Client: Which surface of the tail fibers protein does this nanobody cover?
The target sequence is MSDVKTKKGTSIQNDGLFATKPIITLNLSSPTKEIRLLHVESQKYIRLIGTYTTDEIKIDMATGKITQNGRNILGDLDMVNSRYFELLPGKNTLQCDNATITTDFREVYL
The starting nanobody is QVQLQESGGGSVQPGGSLTLSCAASGYTNSGFLTGWFRQAPGKENEGVAAIGGGRGFETYADSVKGRFTISRDNAKDTVYLRMNSLKPEDTAIYYCASIELGALTGSVYSYWGQGTQVTVSS

Folding the sequences together gives this model.
Amino acid sequence: MSDVKTKKGTSIQNDGLFATKPIITLNLSSPTKEIRLLHVESQKYIRLIGTYTTDEIKIDMATGKITQNGRNILGDLDMVNSRYFELLPGKNTLQCDNATITTDFREVYL
Amino acid sequence: QVQLQESGGGSVQPGGSLTLSCAASGYTNSGFLTGWFRQAPGKENEGVAAIGGGRGFETYADSVKGRFTISRDNAKDTVYLRMNSLKPEDTAIYYCASIELGALTGSVYSYWGQGTQVTVSS
Repeated sequence: MSDVKTKKGTSIQNDGLFATKPIITLNLSSPTKEIRLLHVESQKYIRLIGTYTTDEIKIDMATGKITQNGRNILGDLDMVNSRYFELLPGKNTLQCDNATITTDFREVYL
Repeated sequence: QVQLQESGGGSVQPGGSLTLSCAASGYTNSGFLTGWFRQAPGKENEGVAAIGGGRGFETYADSVKGRFTISRDNAKDTVYLRMNSLKPEDTAIYYCASIELGALTGSVYSYWGQGTQVTVSS
């Protein structure tokens, strides 16, 4: 059993019984040369190094795909320091400066 | 298909230097990320340094910043890790890894070498 959820903001409640791999959409509010998306509870983050304007950045934690306005930008990934993450059961806190965060995820029940 | 071969490992005294090489076949564009990972006995695999393809941006683990330098020679399809000021804590098997970009599936594929031993001891 599972439900698909979309949540805007930095606080994401996973009411399912299992960790789940979300798709995170970042909408940048100002130009930047670095994006850092942190999952506070695990301390894992995704770090991208590039040139970013007021763009849509999409990160699929299940497949590892990362896009900027639909274009593959996996080459921007700091593969040394980045870790893909899951939404744990319970409260999840996401942080990304200069972006609004939308999270698409599946809540999985027994 | 990308194939990776590490070389340049060995034994050195603390404070010494080594340069590791990762020779690859199959990557010829700026889309591949290449990096070095290491595994010490009884420890998890950890990232050390990485270099982007065409842009040449470099990233490092905090534990090696200022001591290690990663570089690429695209004409030879080879990535180098210059390791200076080596410490006993740097003792590990060092693996070269590469990530395929823009694959048909949109998924991240990684390719690994077989590893080269670095030992730092007096």

Consultant: It covers a hydrophobic patch formed by target L74, L77 and M79, along with polar neighbours D76, D78 and N81. Binder L33, F37, A50, I99, L101 and V108 meet the hydrophobic part, while R55, T59 and Y60 make polar contacts. Numbering runs sequentially along each chain, with no antibody scheme. All structures and binding effects here are predicted by computation rather than measured in a laboratory.

Client: What does R55→P do? This CDR2 arginine forms a salt bridge with target D76.

Consultant: The predicted effect is negative relative to the parent sequence, meaning the best design so far. The mutant has no reliable placement on the target. Proline removes the charge pairing and restricts the backbone, and either could matter.

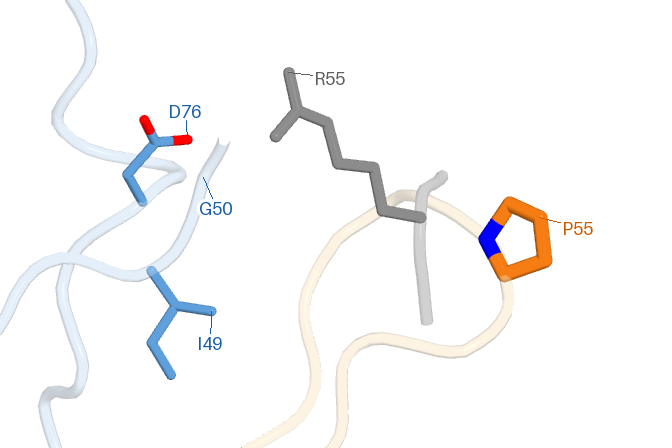
R55→P near target I49, G50 and D76, with the old side chain gray, the new one orange and target residues blue. Throughout, dashed lines are the polar contacts of just the one model drawn; the text counts only contacts that most of the models share.

Client: And G102→Y in CDR3, where glycine just grazes target N72?

Consultant: The predicted effect is neutral, so the parent sequence stays. Tyrosine finds no lasting partner, although binder R55 gains packing against target D76, and binder V108 against target T63.

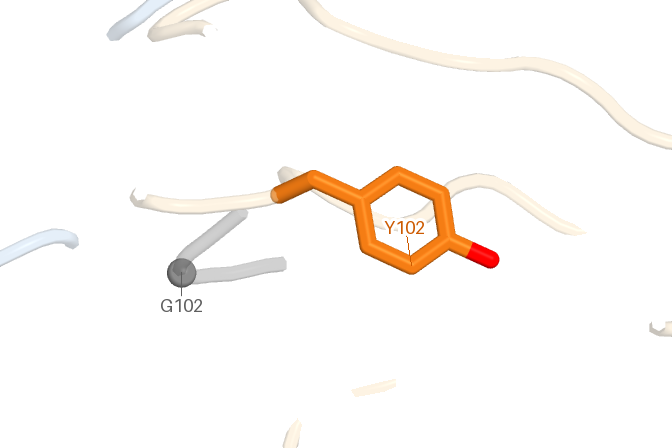
G102→Y, with the old binder superimposed on the new pose and no target residue close enough to draw.

Client: Binder E100, also in CDR3, only brushes target L74. What about E100→L?

Consultant: It is predicted to be neutral and is not kept. Leucine makes no consistent target contact, so its hydrophobic surface apparently goes unused.

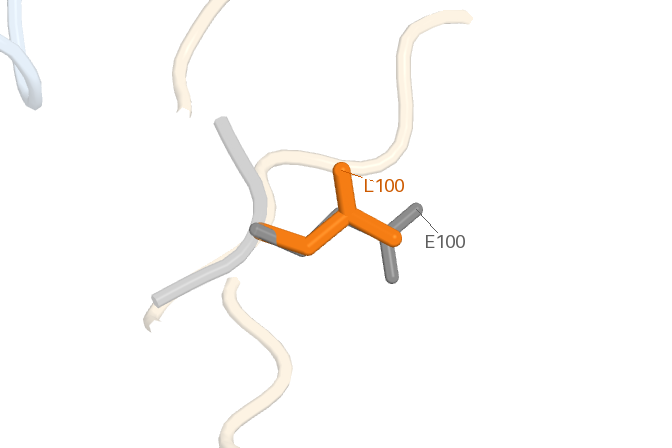
E100→L, with no target residue within drawing range.

Client: How does L33→D fare? This CDR1 leucine rests against target L77 and M79.

Consultant: Its predicted effect is strongly negative, and leucine stays. No dependable binding arrangement emerges. Aspartate probably loses the nonpolar packing and puts a charge where shedding water is costly.

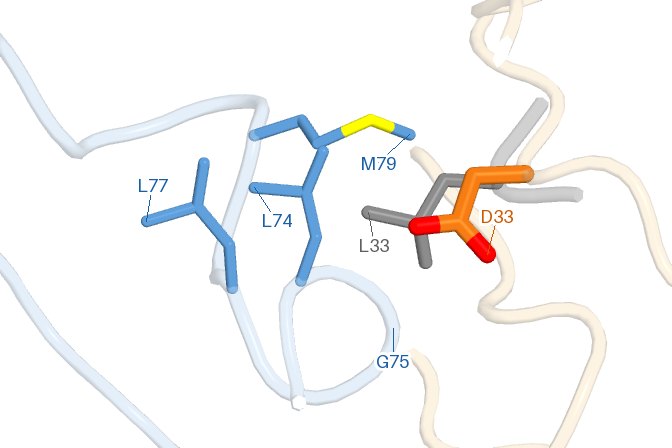
L33→D beside target L74, G75, L77 and M79.

Client: What about I99→D, at a CDR3 residue lying against target L74 and M79?

Consultant: The prediction is negative, so the mutation is dropped. The mutant cannot be placed with confidence, likely because a carboxylate suits these hydrophobic partners poorly.

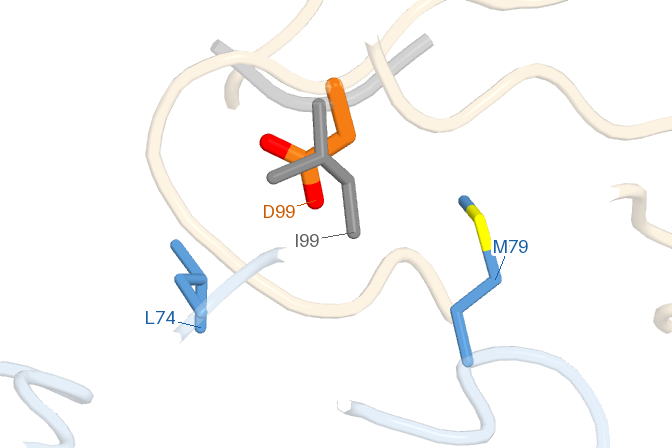
I99→D beside target L74 and M79.

Client: Binder F32 in CDR1 has no stable contact with the target. What happens with F32→V?

Consultant: The predicted effect is positive, and this mutant becomes the parent sequence. Valine has no stable contact either, but binder F57 now reaches target L77. A smaller side chain may let the neighbouring loops settle differently.

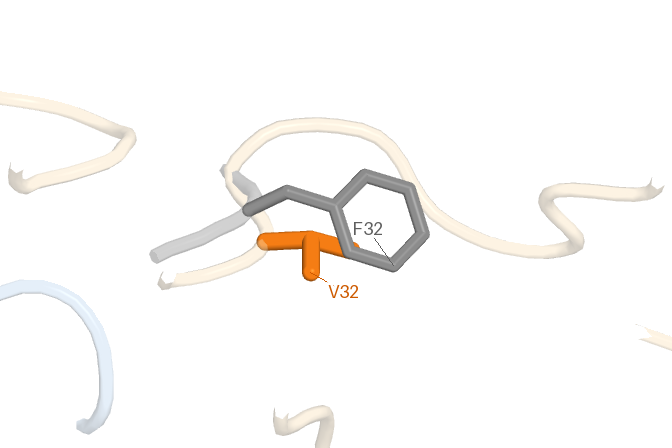
F32→V, with no target residue near enough to show.

Client: And T59→G? This CDR2 threonine packs against target D78 and hydrogen-bonds to it.

Consultant: A strongly negative effect is predicted, so threonine remains. The mutant's position on the target is uncertain. Glycine lacks both the hydroxyl and the packing surface, and may also loosen the backbone.

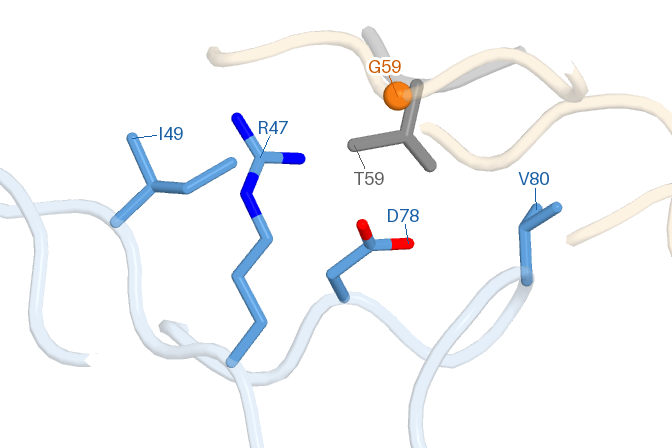
T59→G among target R47, I49, D78 and V80.

Client: In the current parent sequence, L101 of CDR3 touches target K65 and N72. What does L101→I do?

Consultant: The predicted effect is neutral, and leucine stays. Isoleucine touches target N72 and L74, while binder Y60 and G106 gain backbone hydrogen bonds to target N81 and N72, respectively. However, binder V108 loses its backbone bond with target T63 and its packing against G64, and binder F57 leaves target L77. The gains and losses plausibly cancel.

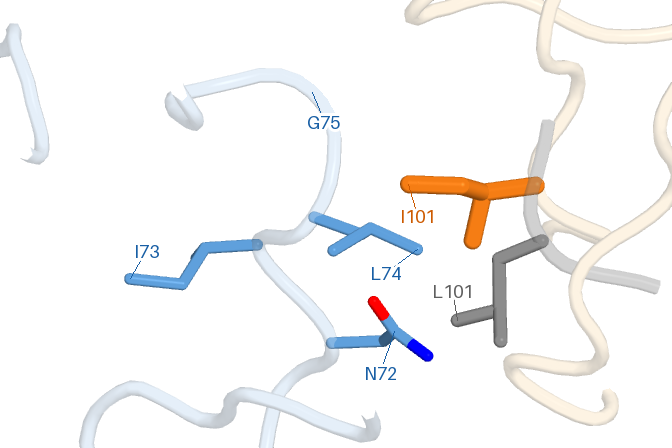
L101→I near target N72, I73, L74 and G75, with the old binder superimposed on the new pose.

Client: What about G35→S, where the CDR1 glycine lightly touches target M79?

Consultant: The prediction is strongly negative, so glycine is retained. No convincing complex emerges. There may be no room beside that methionine for even a small polar side chain, or serine may disturb the nanobody's own packing.

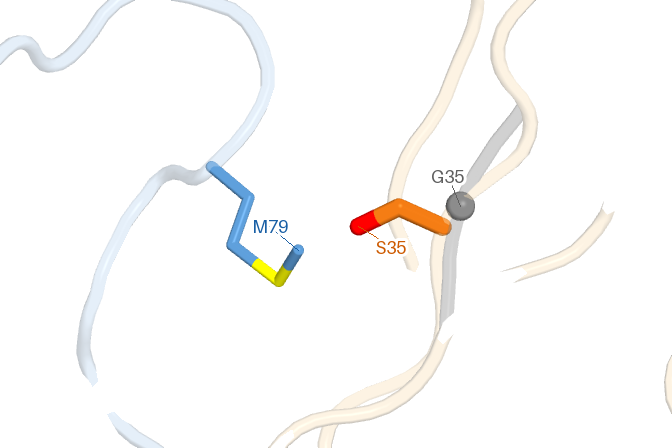
G35→S beside target M79.

Client: Binder G31 in CDR1 makes no consistent target contact. How does G31→I fare?

Consultant: This mutation has a positive predicted effect and joins F32→V in the parent sequence. Isoleucine finds no regular partner, but binder V32 now touches target G75, and binder Y60 makes a backbone hydrogen bond to target N81. Meanwhile, binder L101 loses target K65, and binder V108 loses its bond to target T63 and its packing against G64. Replacing glycine may stiffen CDR1, though these mixed changes establish no cause.

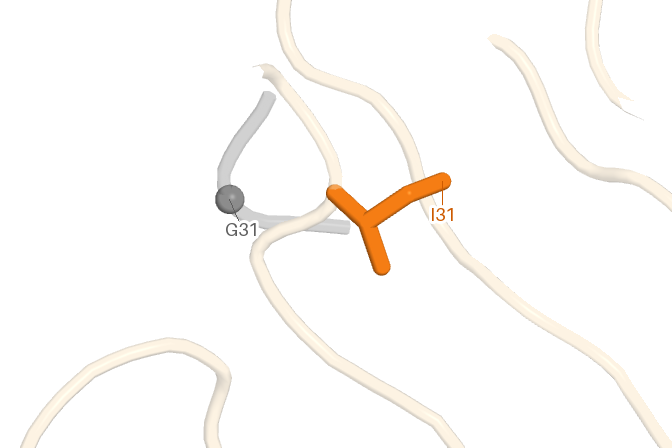
G31→I, with no target residue close enough to appear.

Client: Binder L101 now rests against target N72 alone. What does L101→I do in this background?

Consultant: It comes out neutral in the prediction and is not carried forward. Isoleucine touches both N72 and L74 on the target, but the added contact brings no evident benefit.

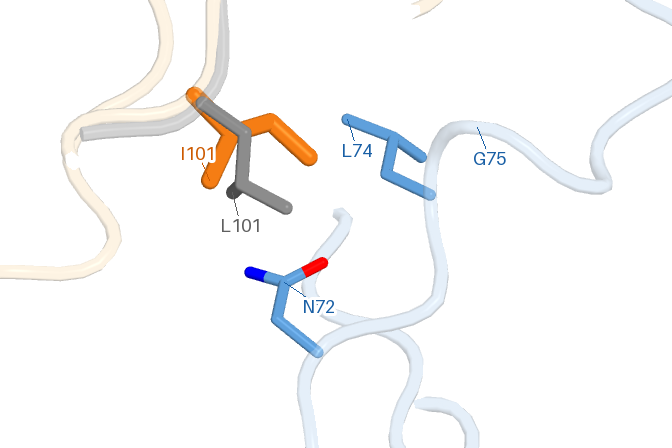
L101→I beside target N72, L74 and G75.

Client: And G52→N, at a CDR2 position without a lasting target contact?

Consultant: The predicted effect is neutral, leaving the parent sequence unchanged. Asparagine packs against target G75 and hydrogen-bonds to its backbone, and binder I99 regains target M79. The cost of stripping water from the amide may offset these gains.

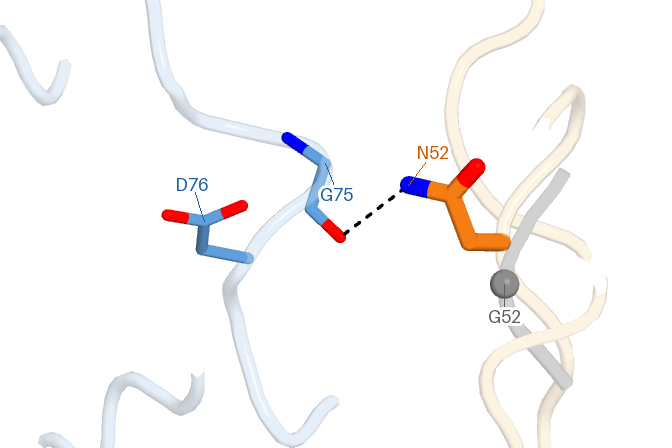
G52→N near target G75 and D76.

Client: Binder L33 currently sits against target G75, L77 and M79. What happens with L33→F?

Consultant: The predicted effect is strongly negative, so leucine stays. Phenylalanine keeps those partners and adds target L74. Binder V32 shifts from target G75 to L74, and binder T59 reaches target V80. The contacts alone don't explain the drop, but the ring may crowd the site. Together with L33→D, this suggests that both size and hydrophobicity matter here.

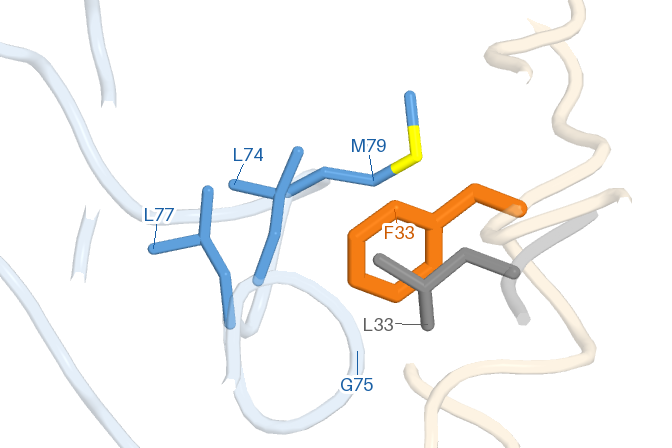
L33→F among target L74, G75, L77 and M79.

Client: What about N29→S? This CDR1 asparagine has no regular partner on the target.

Consultant: A neutral effect is predicted, and the mutation is left out. Serine has no partner either, as might be expected for a polar swap outside the contact surface.

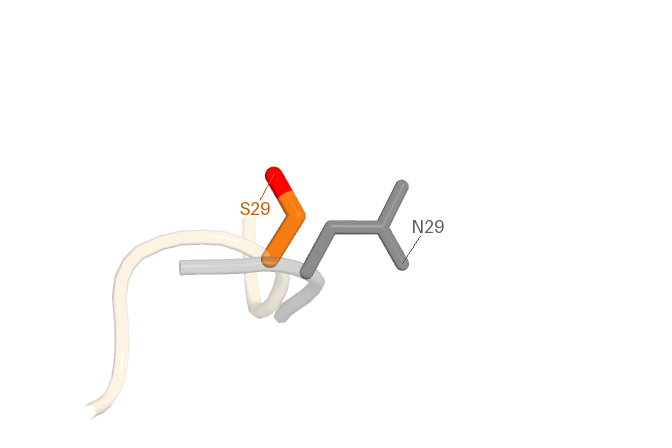
N29→S, with no target residue in drawing range.

Client: Binder Y109 in CDR3 also lacks a stable target contact. How does Y109→L fare?

Consultant: Its predicted effect is positive, and it enters the parent sequence. Leucine makes no stable contact itself, but binder V32, T59 and L101 gain packing against target L74, V80 and K65, respectively. The mutation may adjust CDR3 and, through it, how the whole nanobody sits.

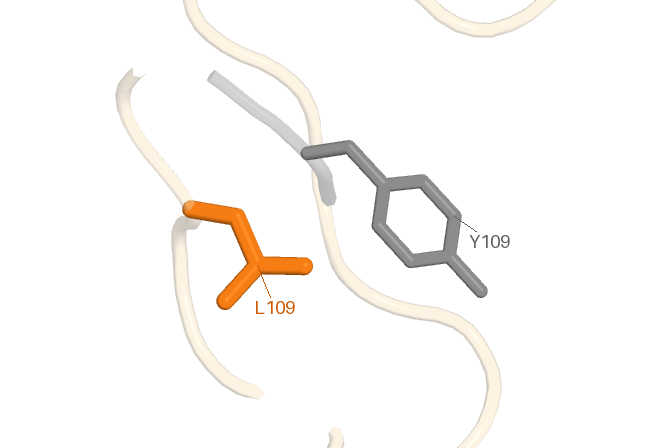
Y109→L, with no target residue near enough to draw.

Client: With binder L101 touching target K65 and N72 again, what does L101→I do?

Consultant: Here the predicted effect is negative, and leucine is kept. Isoleucine contacts target N72 and L74, as before, while binder V32, T59 and S107 lose their packing against target L74, V80 and T63, respectively. Branching near the backbone may nudge the interface in a way that the earlier backgrounds tolerate, but that here undoes packing gained with Y109→L.

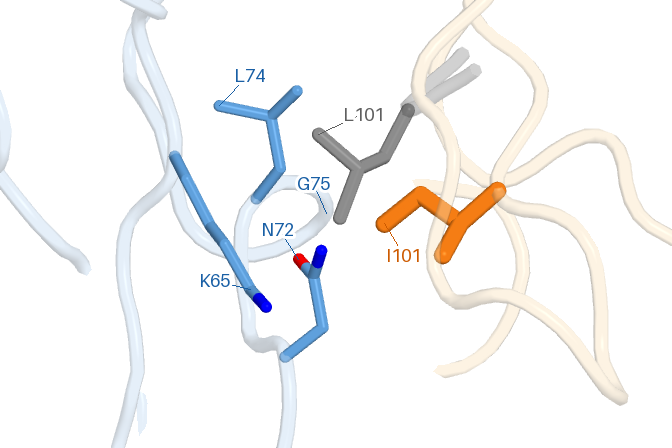
L101→I among target K65, N72, L74 and G75.

Client: Which design is best overall?

Consultant: It is G31→I/F32→V/Y109→L. Its predicted effect relative to the start is strongly positive, and its interface is modelled with moderate confidence.
Its sequence is QVQLQESGGGSVQPGGSLTLSCAASGYTNSIVLTGWFRQAPGKENEGVAAIGGGRGFETYADSVKGRFTISRDNAKDTVYLRMNSLKPEDTAIYYCASIELGALTGSVLSYWGQGTQVTVSS

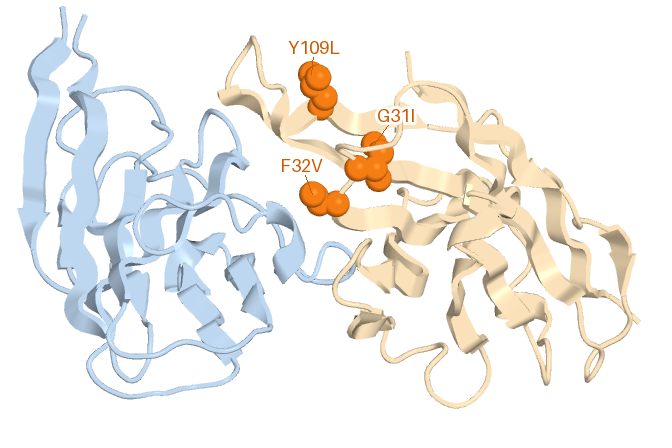
The whole final complex, with the target pale blue, the binder pale orange and the side chains of G31→I/F32→V/Y109→L as orange spheres.

Client: So what does this target want from a binder?

Consultant: The predictions favor well-fitted nonpolar side chains over target L74, L77 and M79, especially binder L33 and I99, with glycine retained at binder position 35. On the polar side, they favor a positive charge at binder 55 for target D76 and a hydrogen-bonding threonine at 59 for target D78, though each is compared with only one drastic replacement. In the best background, leucine is preferred at binder 101, against target K65 and N72. Binder F37, A50, F57, Y60, S107 and V108 also make contacts, but no mutant tests them.

The predicted gains come from aliphatic residues at binder 31, 32 and 109, positions that initially lack stable contacts and probably help by shaping the loops. Extra contacts alone do not guarantee a gain. The predictions favor avoiding aspartate at binder 33 or 99, a bulky ring at 33, even a small addition like serine at 35, proline at 55 and glycine at 59.